Designing a nanobody against HI_1558

The site on the bacterial UPF0162 protein HI_1558 mixes aromatic rings, charged side chains and exposed backbone. A binder has to cover the greasy patches without stranding the polar groups between them. All structures here are computed, and every effect on binding is a model's estimate rather than a measurement.

Target sequence: MKYYRRALYDKFVHFYLVISDDGSSEAQLRGKMGGLVRKARKKISPDWPKEEQIHQLLQLFYGDWGFHCDPEDYFYARNLYLPYVFEHRQGMPVTLGAMVFYLAEALDLPIYPVNFPTQLILRAEVRDEVAFIDPWDGTYISQEKLQQLYEGAFGFGAKIQPEELDRADLSLLYSRFEQLAKNALIREEHNDMAYHYIKNLMITDAENPYHIRDRGLVLAQMGAYPSALKDLEFFVEHCPKDPTAAFIRTQLLELKGEINKDTFPLH

Starting nanobody: QVQLVESGGGLVRTGGSLRLSCAASGSILGSSIFKWYRQAPGLQREWIATILSTGKVYYASSVEGRFTGSRENEETVYLYLNNLEPEDTAVYYCEVGITDTGEIYWGQGTQVTVSS

Folding the sequences together gives this model.
């Protein structure tokens, strides 16, 4: 259980340590969650029914402690930075969901992450029933609403598969977070942070074409055009049917134009 | 790649109403969050509303009670502008964010002009 509880939160700690190049903050970030666990244990009696404990945890986290998503800035990369999340009580559903999961596990509450195809959600398992929780604000989501979300993403008549509502495979959640973080850093042109993060991810996955694609995009933003070209060519060669391939081919044409200017500058 | 097209802008008298729409073309794989902004001449862009994939809507205080956002599906949202005043004159922009990937797209805008 300790491994499972910390598995999501530790990914956000690791992410921040890599992009900030600040190893000294690790103990403080872990201590902050320990502090929240102690506060929750003072307010939530283990003698209450599990439903009541879950309700009180959600009210405490989203209400009294004021953790929230900002509807104006919801995709800003800073919402993934744990020090920012603690200081401003503001995050993304993925950061807040990980913190709620941590607290629930520490309190022995049956709340689990779900890798729903369109977004991260949480599930509460009480009295042989399952309820779903939106990490955005801690409100419950009906199965009818989940079906509507699913059809919106996959077409009218598409049906949720039972396993898509199960307790998440953590590796799939990690991949979702990693891609979301890379996209946020690249979009905001935090190029040094993005490069360090991608380089770190590639330590154990050096030939992942999506990491290479994203490194190529960062290199292009940094003006390292020959290296960017190499990476982006690798991606379109290995993933020619990927939905992003058409966009990447456009980037390749622009890069080739930039390299040719450098090759023939003085005529 | 997602392209957004805003429509429904135009000229309206003070106290009038308009319905703006924002439609995404291309593939939206996953759930989406739409935002409305406006920008008046010489001013900074102002956030107006956010429409979550669940259909929940948040409003800026400047328009709460007068404007209503709604979602038809993952690709189309509306903004109902009621009791319009000359101060509401602006170009209204739509933005979509893909919740699974964090990709963000935005449109070219639609002009709203409120005459006295």
């Amino acid at each position: 259980m300790k491994y499972y509880r910390r598995a999501l939160y530790d990914k956000f700690v690791h992410f921040y340590l890599v992009i900030s190049d600040d190893g000294s903050s690790e103990a403080q970030l872990r201590g902050k969650m320990g502090g929240l666990v102690r506060k929750a244990r003072k307010k939530i009696s283990p003698d209450w029914p599990k439903e009541e404990q879950i309700h009180q945890l959600l009210q405490l986290f989203y209400g009294d402690w004021g953790f929230h998503c900002d509807p104006e800035d919801y995709f800003y990369a800073r919402n993934l930075y744990l020090p920012y999340v603690f200081e401003h009580r503001q995050g993304m559903p993925v950061t807040l969901g990980a913190m709620v999961f941590y607290l629930a596990e520490a309190l022995d509450l049956p709340i689990y992450p779900v890798n729903f195809p369109t977004q991260l959600i949480l599930r509460a398992e009480v009295r042989d029933e399952v309820a779903f929780i939106d990490p955005w604000d801690g409100t419950y989501i009906s199965q009818e609403k989940l079906q509507q979300l699913y059809e919106g993403a996959f077409g009218f008549g598409a049906k949720i598969q039972p396993e898509e509502l199960d307790r998440a495979d953590l590796s799939l959640l990690y991949s979702r977070f990693e891609q979301l973080a890379k996209n946020a850093l690249i979009r905001e042109e935090h190029n040094d942070m993005a490069y360090h993060y991608i380089k770190n991810l590639m330590i154990t996955d050096a030939e992942n074409p999506y990491h290479i694609r994203d490194r190529g995009l960062v290199l292009a933003q940094m003006g390292a055009y020959p290296s960017a070209l190499k990476d982006l060519e690798f991606f379109v060669e290995h993933c020619p049917k990927d939905p992003t391939a058409a966009f990447i081919r456009t980037q390749l044409l622009e890069l080739k134009g930039e390299i040719n200017k450098d090759t023939f500058p003085l005529h | 790649q997602v392209q957004l097209v805003e429509s429904g802008g135009g000229l309206v008298r003070t106290g009038g109403s308009l319905r703006l729409s924002c439609a995404a073309s291309g593939s939206i794989l996953g759930s989406s969050i739409f935002k409305w902004y406006r920008q008046a001449p010489g001013l900074q862009r102002e956030w107006i509303a956010t429409i979550l994939s669940t259909g929940k809507v948040y409003y800026a205080s400047s328009v709460e009670g007068r404007f209503t956002g709604s979602r038809e599906n993952e690709e189309t949202v509306y903004l109902y502008l009621n009791n319009l005043e000359p101060e509401d004159t602006a170009v209204y922009y739509c933005e979509v964010g893909i919740t699974d990937t964090g990709e963000i797209y935005w449109g070219q805008g639609t002009q709203v002009t409120v005459s006295s």

Numbering is sequential along each chain, not by an antibody scheme. At the start, the nanobody's CDR1 loop meets target Glu72, Tyr74 and Gln119, CDR2 lies against target Pro71 and Trp136, and CDR3 reaches target Phe75, Arg176, Asn183 and Arg187. Each variant is compared with the baseline, the best design up to that point.

1. Is predicted binding enhanced by aspartate in place of Ile104? No, it is diminished. This CDR3 isoleucine rests against target Phe75 and Arg187, whereas aspartate keeps only Phe75 and forms no salt bridge with the arginine. The position probably needs more hydrocarbon surface than a short acid offers, and isoleucine stays.

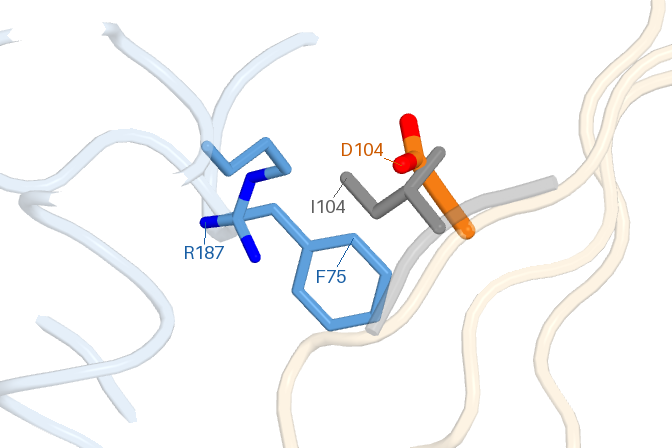
Aspartate in place of Ile104 beside target Phe75 and Arg187, with the old side chain gray, the new one orange and target residues blue. In every panel, a dashed line is a polar contact in that particular model; the description keeps to bonds found in a majority of the models.

2. Is the nanobody predicted to bind better with asparagine in place of both Leu29 and Asp100? Yes, better. In CDR1, neither residue at position 29 has a lasting target contact. In CDR3, Asn100 trades a salt bridge with target Arg176 for a hydrogen bond, and also bonds to the backbone of target Pro117 and touches Thr118. An amide can donate hydrogen bonds as well as accept them, which may explain the gain, although neither substitution is tested alone. Both join the baseline.

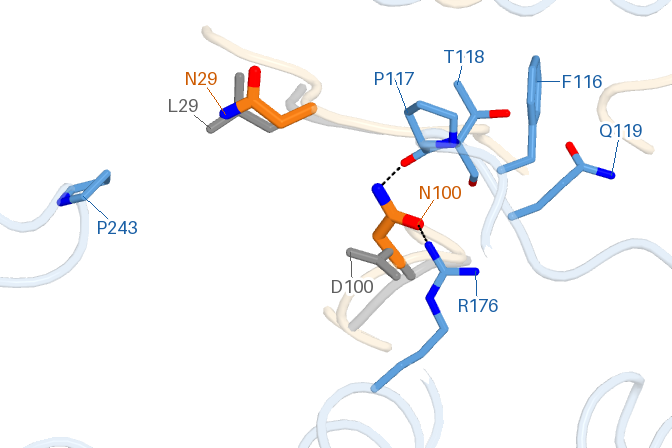
Asparagine in place of Leu29 and Asp100, with target Pro117, Thr118 and Arg176.

3. With aspartate in place of Asn100 and serine in place of Thr101, is the variant a stronger or weaker binder in the model? Weaker. Ser101 preserves the backbone hydrogen bond to target Asn183. Asp100 lies against target Arg176 without a salt bridge and gives up Pro117 and Thr118. This again suggests that the amide suits position 100, though the serine may contribute to the loss. Neither is kept.

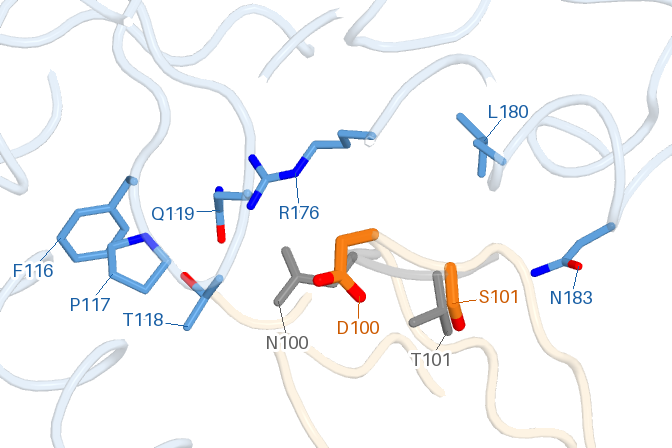
Aspartate in place of Asn100 and serine in place of Thr101, with target Pro117, Thr118, Arg176 and Asn183.

4. If threonine in place of Val57 and glutamate in place of Thr99 were the only differences, would predicted binding remain the same? No, it would increase. Position 57, in CDR2, has no steady contact either way. In CDR3, Glu99 exchanges a hydrogen bond to the backbone of target Thr118 for contact with Gln119. Binder Lys56 also gains a salt bridge to target Asp134 and a hydrogen bond to Thr139. The credit cannot be divided, and both substitutions are carried forward.

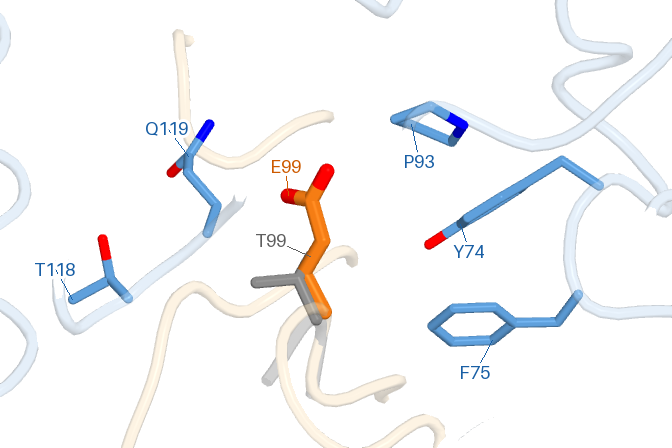
Glutamate in place of Thr99, with target Phe75, Thr118 and Gln119.

5. Do methionine in place of Ser53 and isoleucine in place of Tyr58 leave predicted affinity intact? No, it drops sharply. Within CDR2, Met53 presses on target Gln119, which the serine only grazes here. Ile58 still meets target Pro71 and Trp136 but cannot make tyrosine's hydrogen bond to Trp136. Binder Lys56 and Glu99 lose their recent gains, while Ile33 and Glu99 find target Trp136 and Pro93, respectively. Either the lost phenol or the added bulk could be unsettling the interface, and the baseline stands.

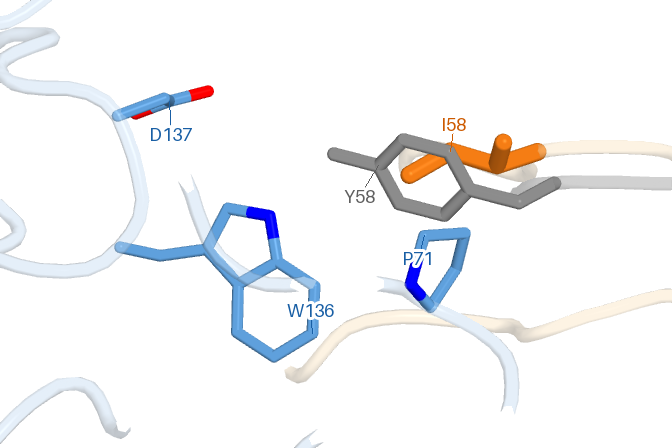
Isoleucine in place of Tyr58, with target Pro71, Trp136 and Asp137.

6. Would alanine in place of Thr54 and serine in place of Glu99 be worth keeping? No, predicted binding declines. In CDR2, Ala54 loses the backbone hydrogen bond to target Lys145. Ser99 leaves target Gln119 and bonds to the backbone of Thr118, as threonine did, and binder Lys56 lets go of target Asp134 and Thr139. Contact with Gln119 may be worth more than that backbone bond, but the alanine clouds the comparison.

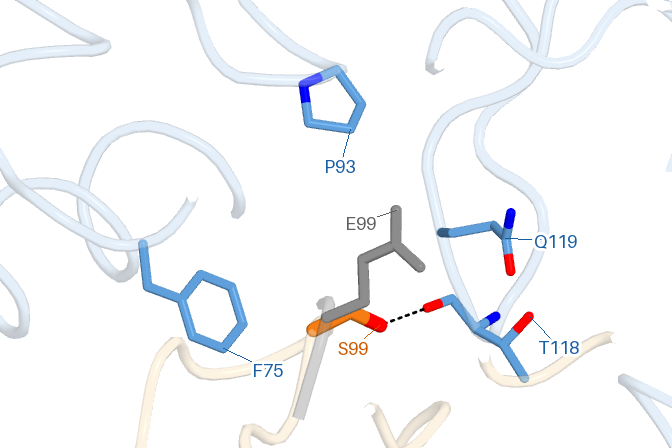
Serine in place of Glu99, with target Thr118 and Gln119.

7. Is computed binding enhanced by isoleucine in place of Leu52? No, it is essentially unaltered, and leucine stays. Either isomer lays its hydrocarbon side chain from CDR2 against target Trp136. Binder Lys56 again loses target Asp134 and Thr139, which suggests that those two contacts count for little.

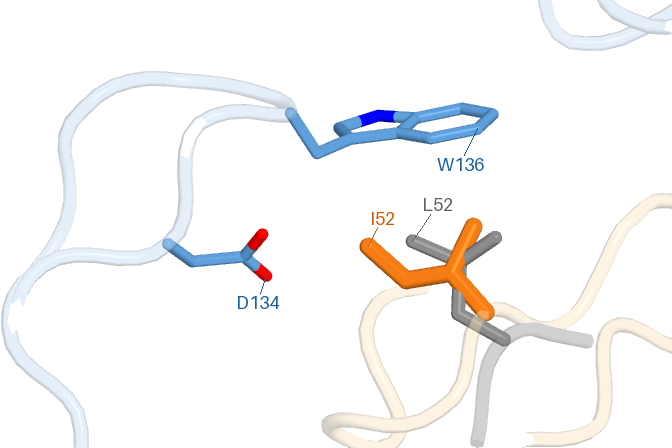
Isoleucine in place of Leu52, with target Asp134 and Trp136.

8. Is the nanobody expected to bind better with valine in place of Ile28 and glutamine in place of Ser31? No, worse. In CDR1, Val28 gives up only a glancing contact with target Ala153. Gln31 rests against target Thr118 and Gln119 but loses serine's hydrogen bonds to both, and binder Asn100 slips off Thr118. The longer side chain may fit poorly here, though its effect is not isolated. Both are dropped.

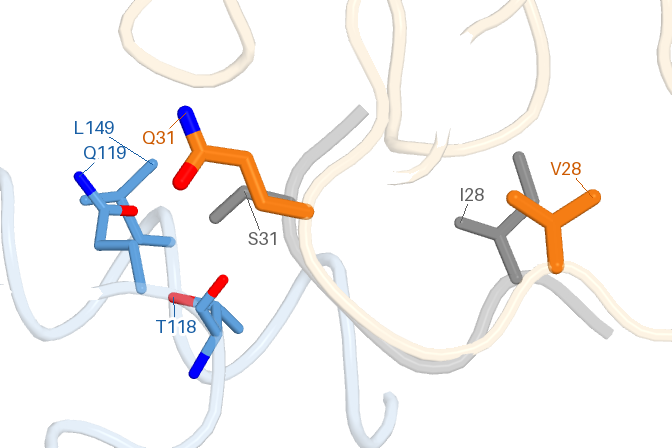
Valine in place of Ile28 and glutamine in place of Ser31, with target Thr118 and Gln119.

9. With phenylalanine in place of Ser31 and tyrosine in place of Gly97, is the variant predicted to be a stronger or weaker binder? Much weaker. Phe31 meets target Pro117, Thr118 and Ala153, while Tyr97 in CDR3 leans on target Phe75, which glycine only brushes. Binder Lys35 and Thr54 add contacts too. However, serine's hydrogen bonds disappear, as does the one from binder Asn100 to target Pro117. One or both rings may disrupt the close polar fit, and neither is adopted.

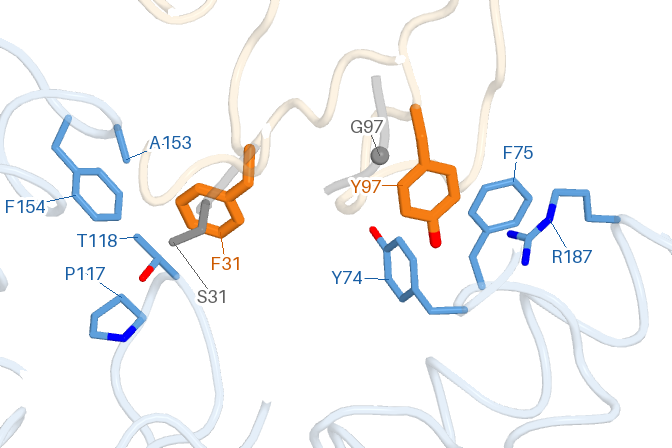
Phenylalanine in place of Ser31 and tyrosine in place of Gly97, with target Phe75, Pro117, Thr118 and Ala153.

10. If glycine in place of Ser31 were the only difference, would modelled binding remain the same? No, it would increase. Serine's hydrogen bonds to target Thr118 and Gln119 give way to a backbone-to-backbone bond with Thr118, and binder Ile33 gains contact with target Phe75. Removing the side chain probably lets CDR1 settle closer, which also fits the results with glutamine and phenylalanine. Gly31 enters the baseline.

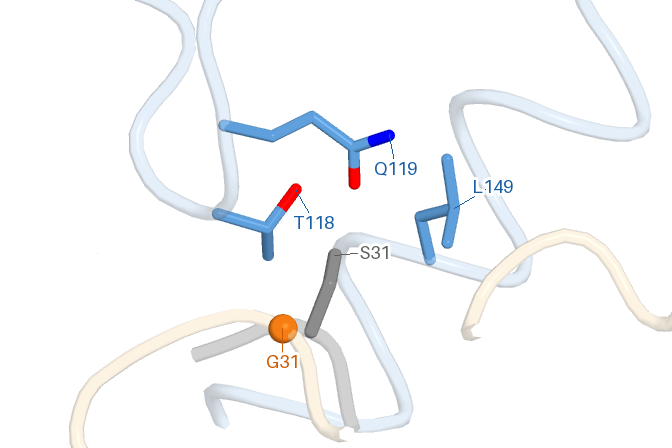
Glycine in place of Ser31, with target Thr118 and Gln119.

11. Do alanine in place of Thr54 and glutamine in place of Asn100 leave computed affinity intact? No, it drops. This time Ala54 keeps the backbone bond to target Lys145. Gln100 touches target Arg176 but loses the hydrogen bonds to it and to Pro117, and binder Ser53 loses its bond to target Gln119. An extra methylene plausibly misplaces the amide, although alanine is present in both variants that alter position 54 and cannot be cleared. The baseline is unchanged.

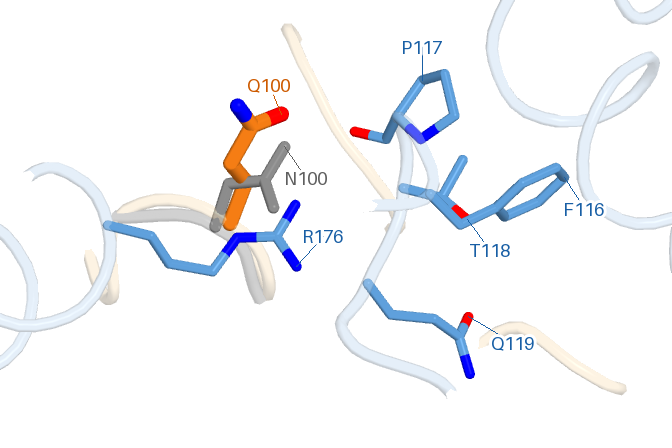
Glutamine in place of Asn100, with target Pro117, Thr118 and Arg176.

12. Would isoleucine in place of Glu99 be worth keeping? Yes, predicted binding improves, and it is carried forward. Both side chains lie against target Gln119, but isoleucine does so without bringing a charge into the interface, a likely advantage. Binder Asn100 also nestles against target Arg176, while framework residues Asn73 and Glu74 gain a contact and a backbone hydrogen bond, respectively, with target Gly152.

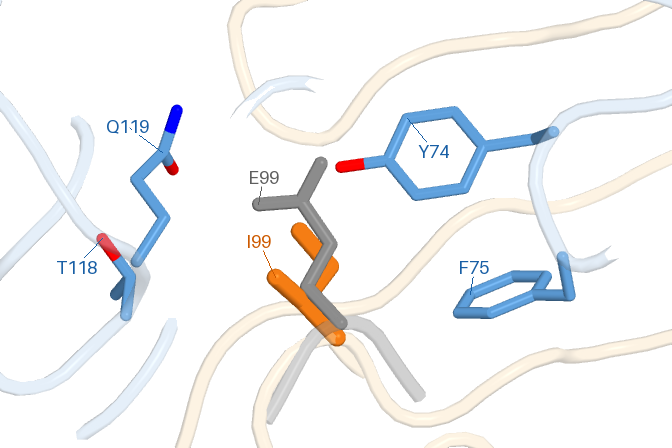
Isoleucine in place of Glu99, with target Tyr74, Phe75 and Gln119.

13. Is predicted binding enhanced by arginine in place of Ser53 and lysine in place of Ile99? No, it is greatly diminished. The model cannot place this variant reliably, so its contacts are unknown. Both original residues meet target Gln119, and two long, positive side chains may be too much for that space. Neither is retained.

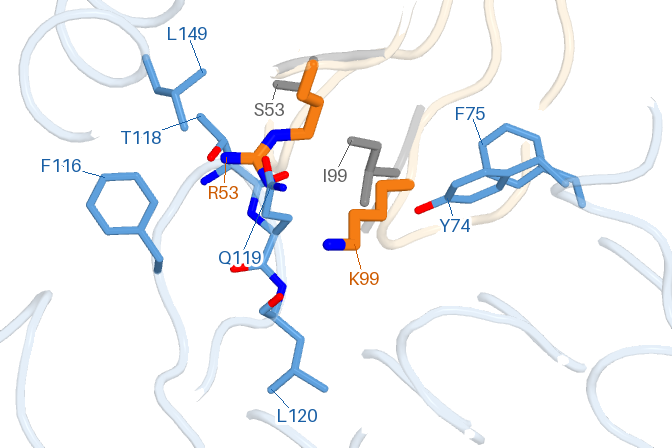
Arginine in place of Ser53 and lysine in place of Ile99, laid onto the earlier design's pose near target Thr118, Gln119 and Leu149.

14. Does the modelled nanobody bind better with valine in place of Thr101? No, about the same. These similarly shaped residues both touch target Gln179 and bond to Asn183 through their backbone. The hydroxyl appears dispensable, but threonine stays.

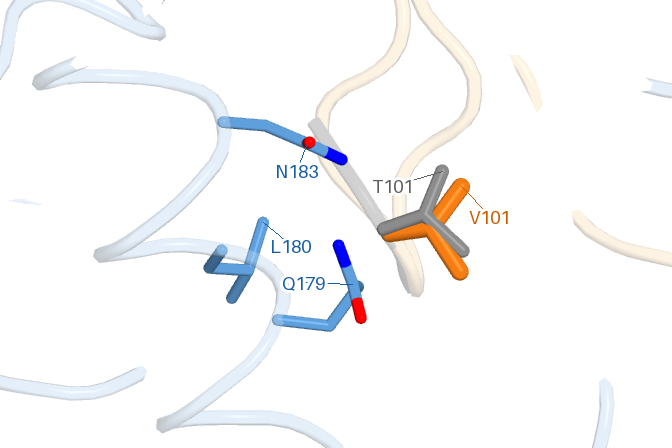
Valine in place of Thr101, with target Gln179, Leu180 and Asn183.

15. With alanine in place of Ser53, is the variant a stronger or weaker binder in the prediction? Neither, it is about on par with the baseline. Alanine loses the hydrogen bond to target Gln119, and binder Asn73 leaves target Gly152. Given the methionine and arginine variants, small size may matter more here than the hydroxyl. Serine remains.

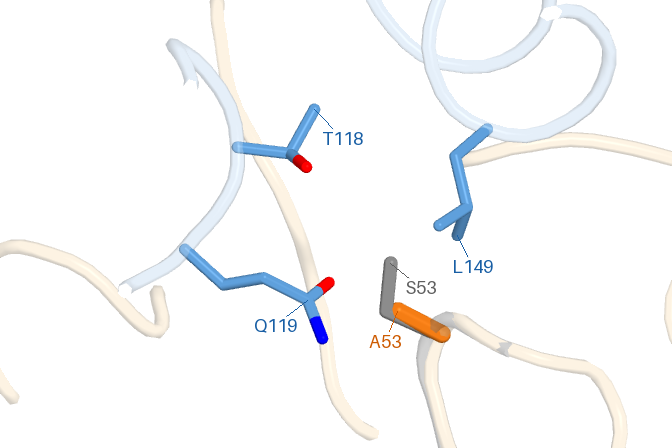
Alanine in place of Ser53, with target Gln119 and Leu149.

16. If asparagine in place of Lys35 and tyrosine in place of Ile104 were the only differences, would predicted binding remain the same? No, it would decrease greatly. In CDR1, the shorter Asn35 loses lysine's hydrogen bond to the backbone of target Glu72. Tyr104 keeps contact with target Phe75 and Arg187 and adds a bond to the Phe75 backbone, but binder Gly102 loses its backbone bond to Arg187. Either the missing lysine or a CDR3 displaced by the ring could be responsible, and both substitutions are discarded.

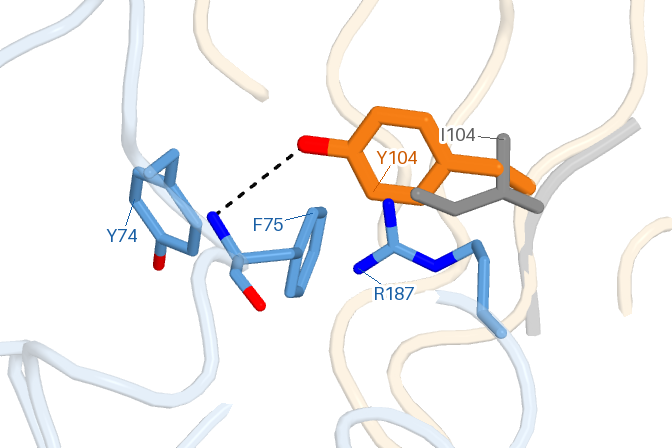
Tyrosine in place of Ile104, with target Tyr74, Phe75 and Arg187.

The best design overall is variant 12, which carries Asn29, Gly31, Thr57, Ile99 and Asn100. Its modelled interface is confident, and it is predicted to bind far better than the starting nanobody.

Final sequence: QVQLVESGGGLVRTGGSLRLSCAASGSINGGSIFKWYRQAPGLQREWIATILSTGKTYYASSVEGRFTGSRENEETVYLYLNNLEPEDTAVYYCEVGIINTGEIYWGQGTQVTVSS

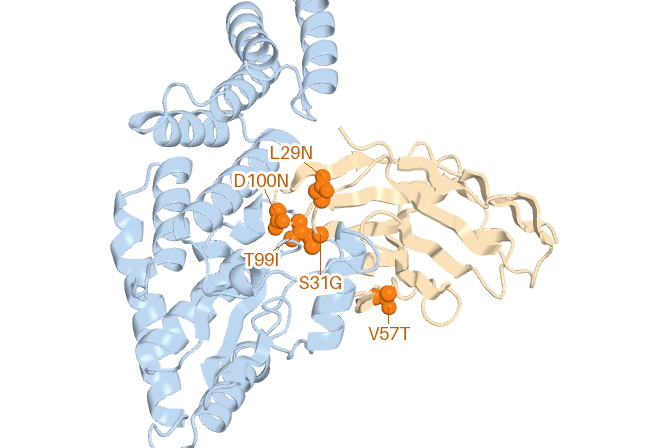
The final complex, with the target pale blue, the binder pale orange and the side chains that differ from the start as orange spheres.

The predictions favor a close fit along target Pro117, Thr118 and Gln119. The clearest preferences are glycine at binder position 31, for a backbone bond, and uncharged isoleucine at 99. Paired substitutions also point to a short amide at 100, bridging target Pro117 and Arg176, and a small residue at 53.

Around this center, the favored design uses aliphatic side chains at binder position 104, against target Phe75 and Arg187, and at 52, against target Trp136. Binder Lys35, reaching target Glu72, and Tyr58, bonding to target Trp136, seem worth preserving, though neither is tested alone. Position 101 accepts threonine or valine. The predictions argue against an acid at 104 and, less directly, against bulk at 31, 53 or 97, aspartate or glutamine at 100, and long positive side chains beside target Gln119.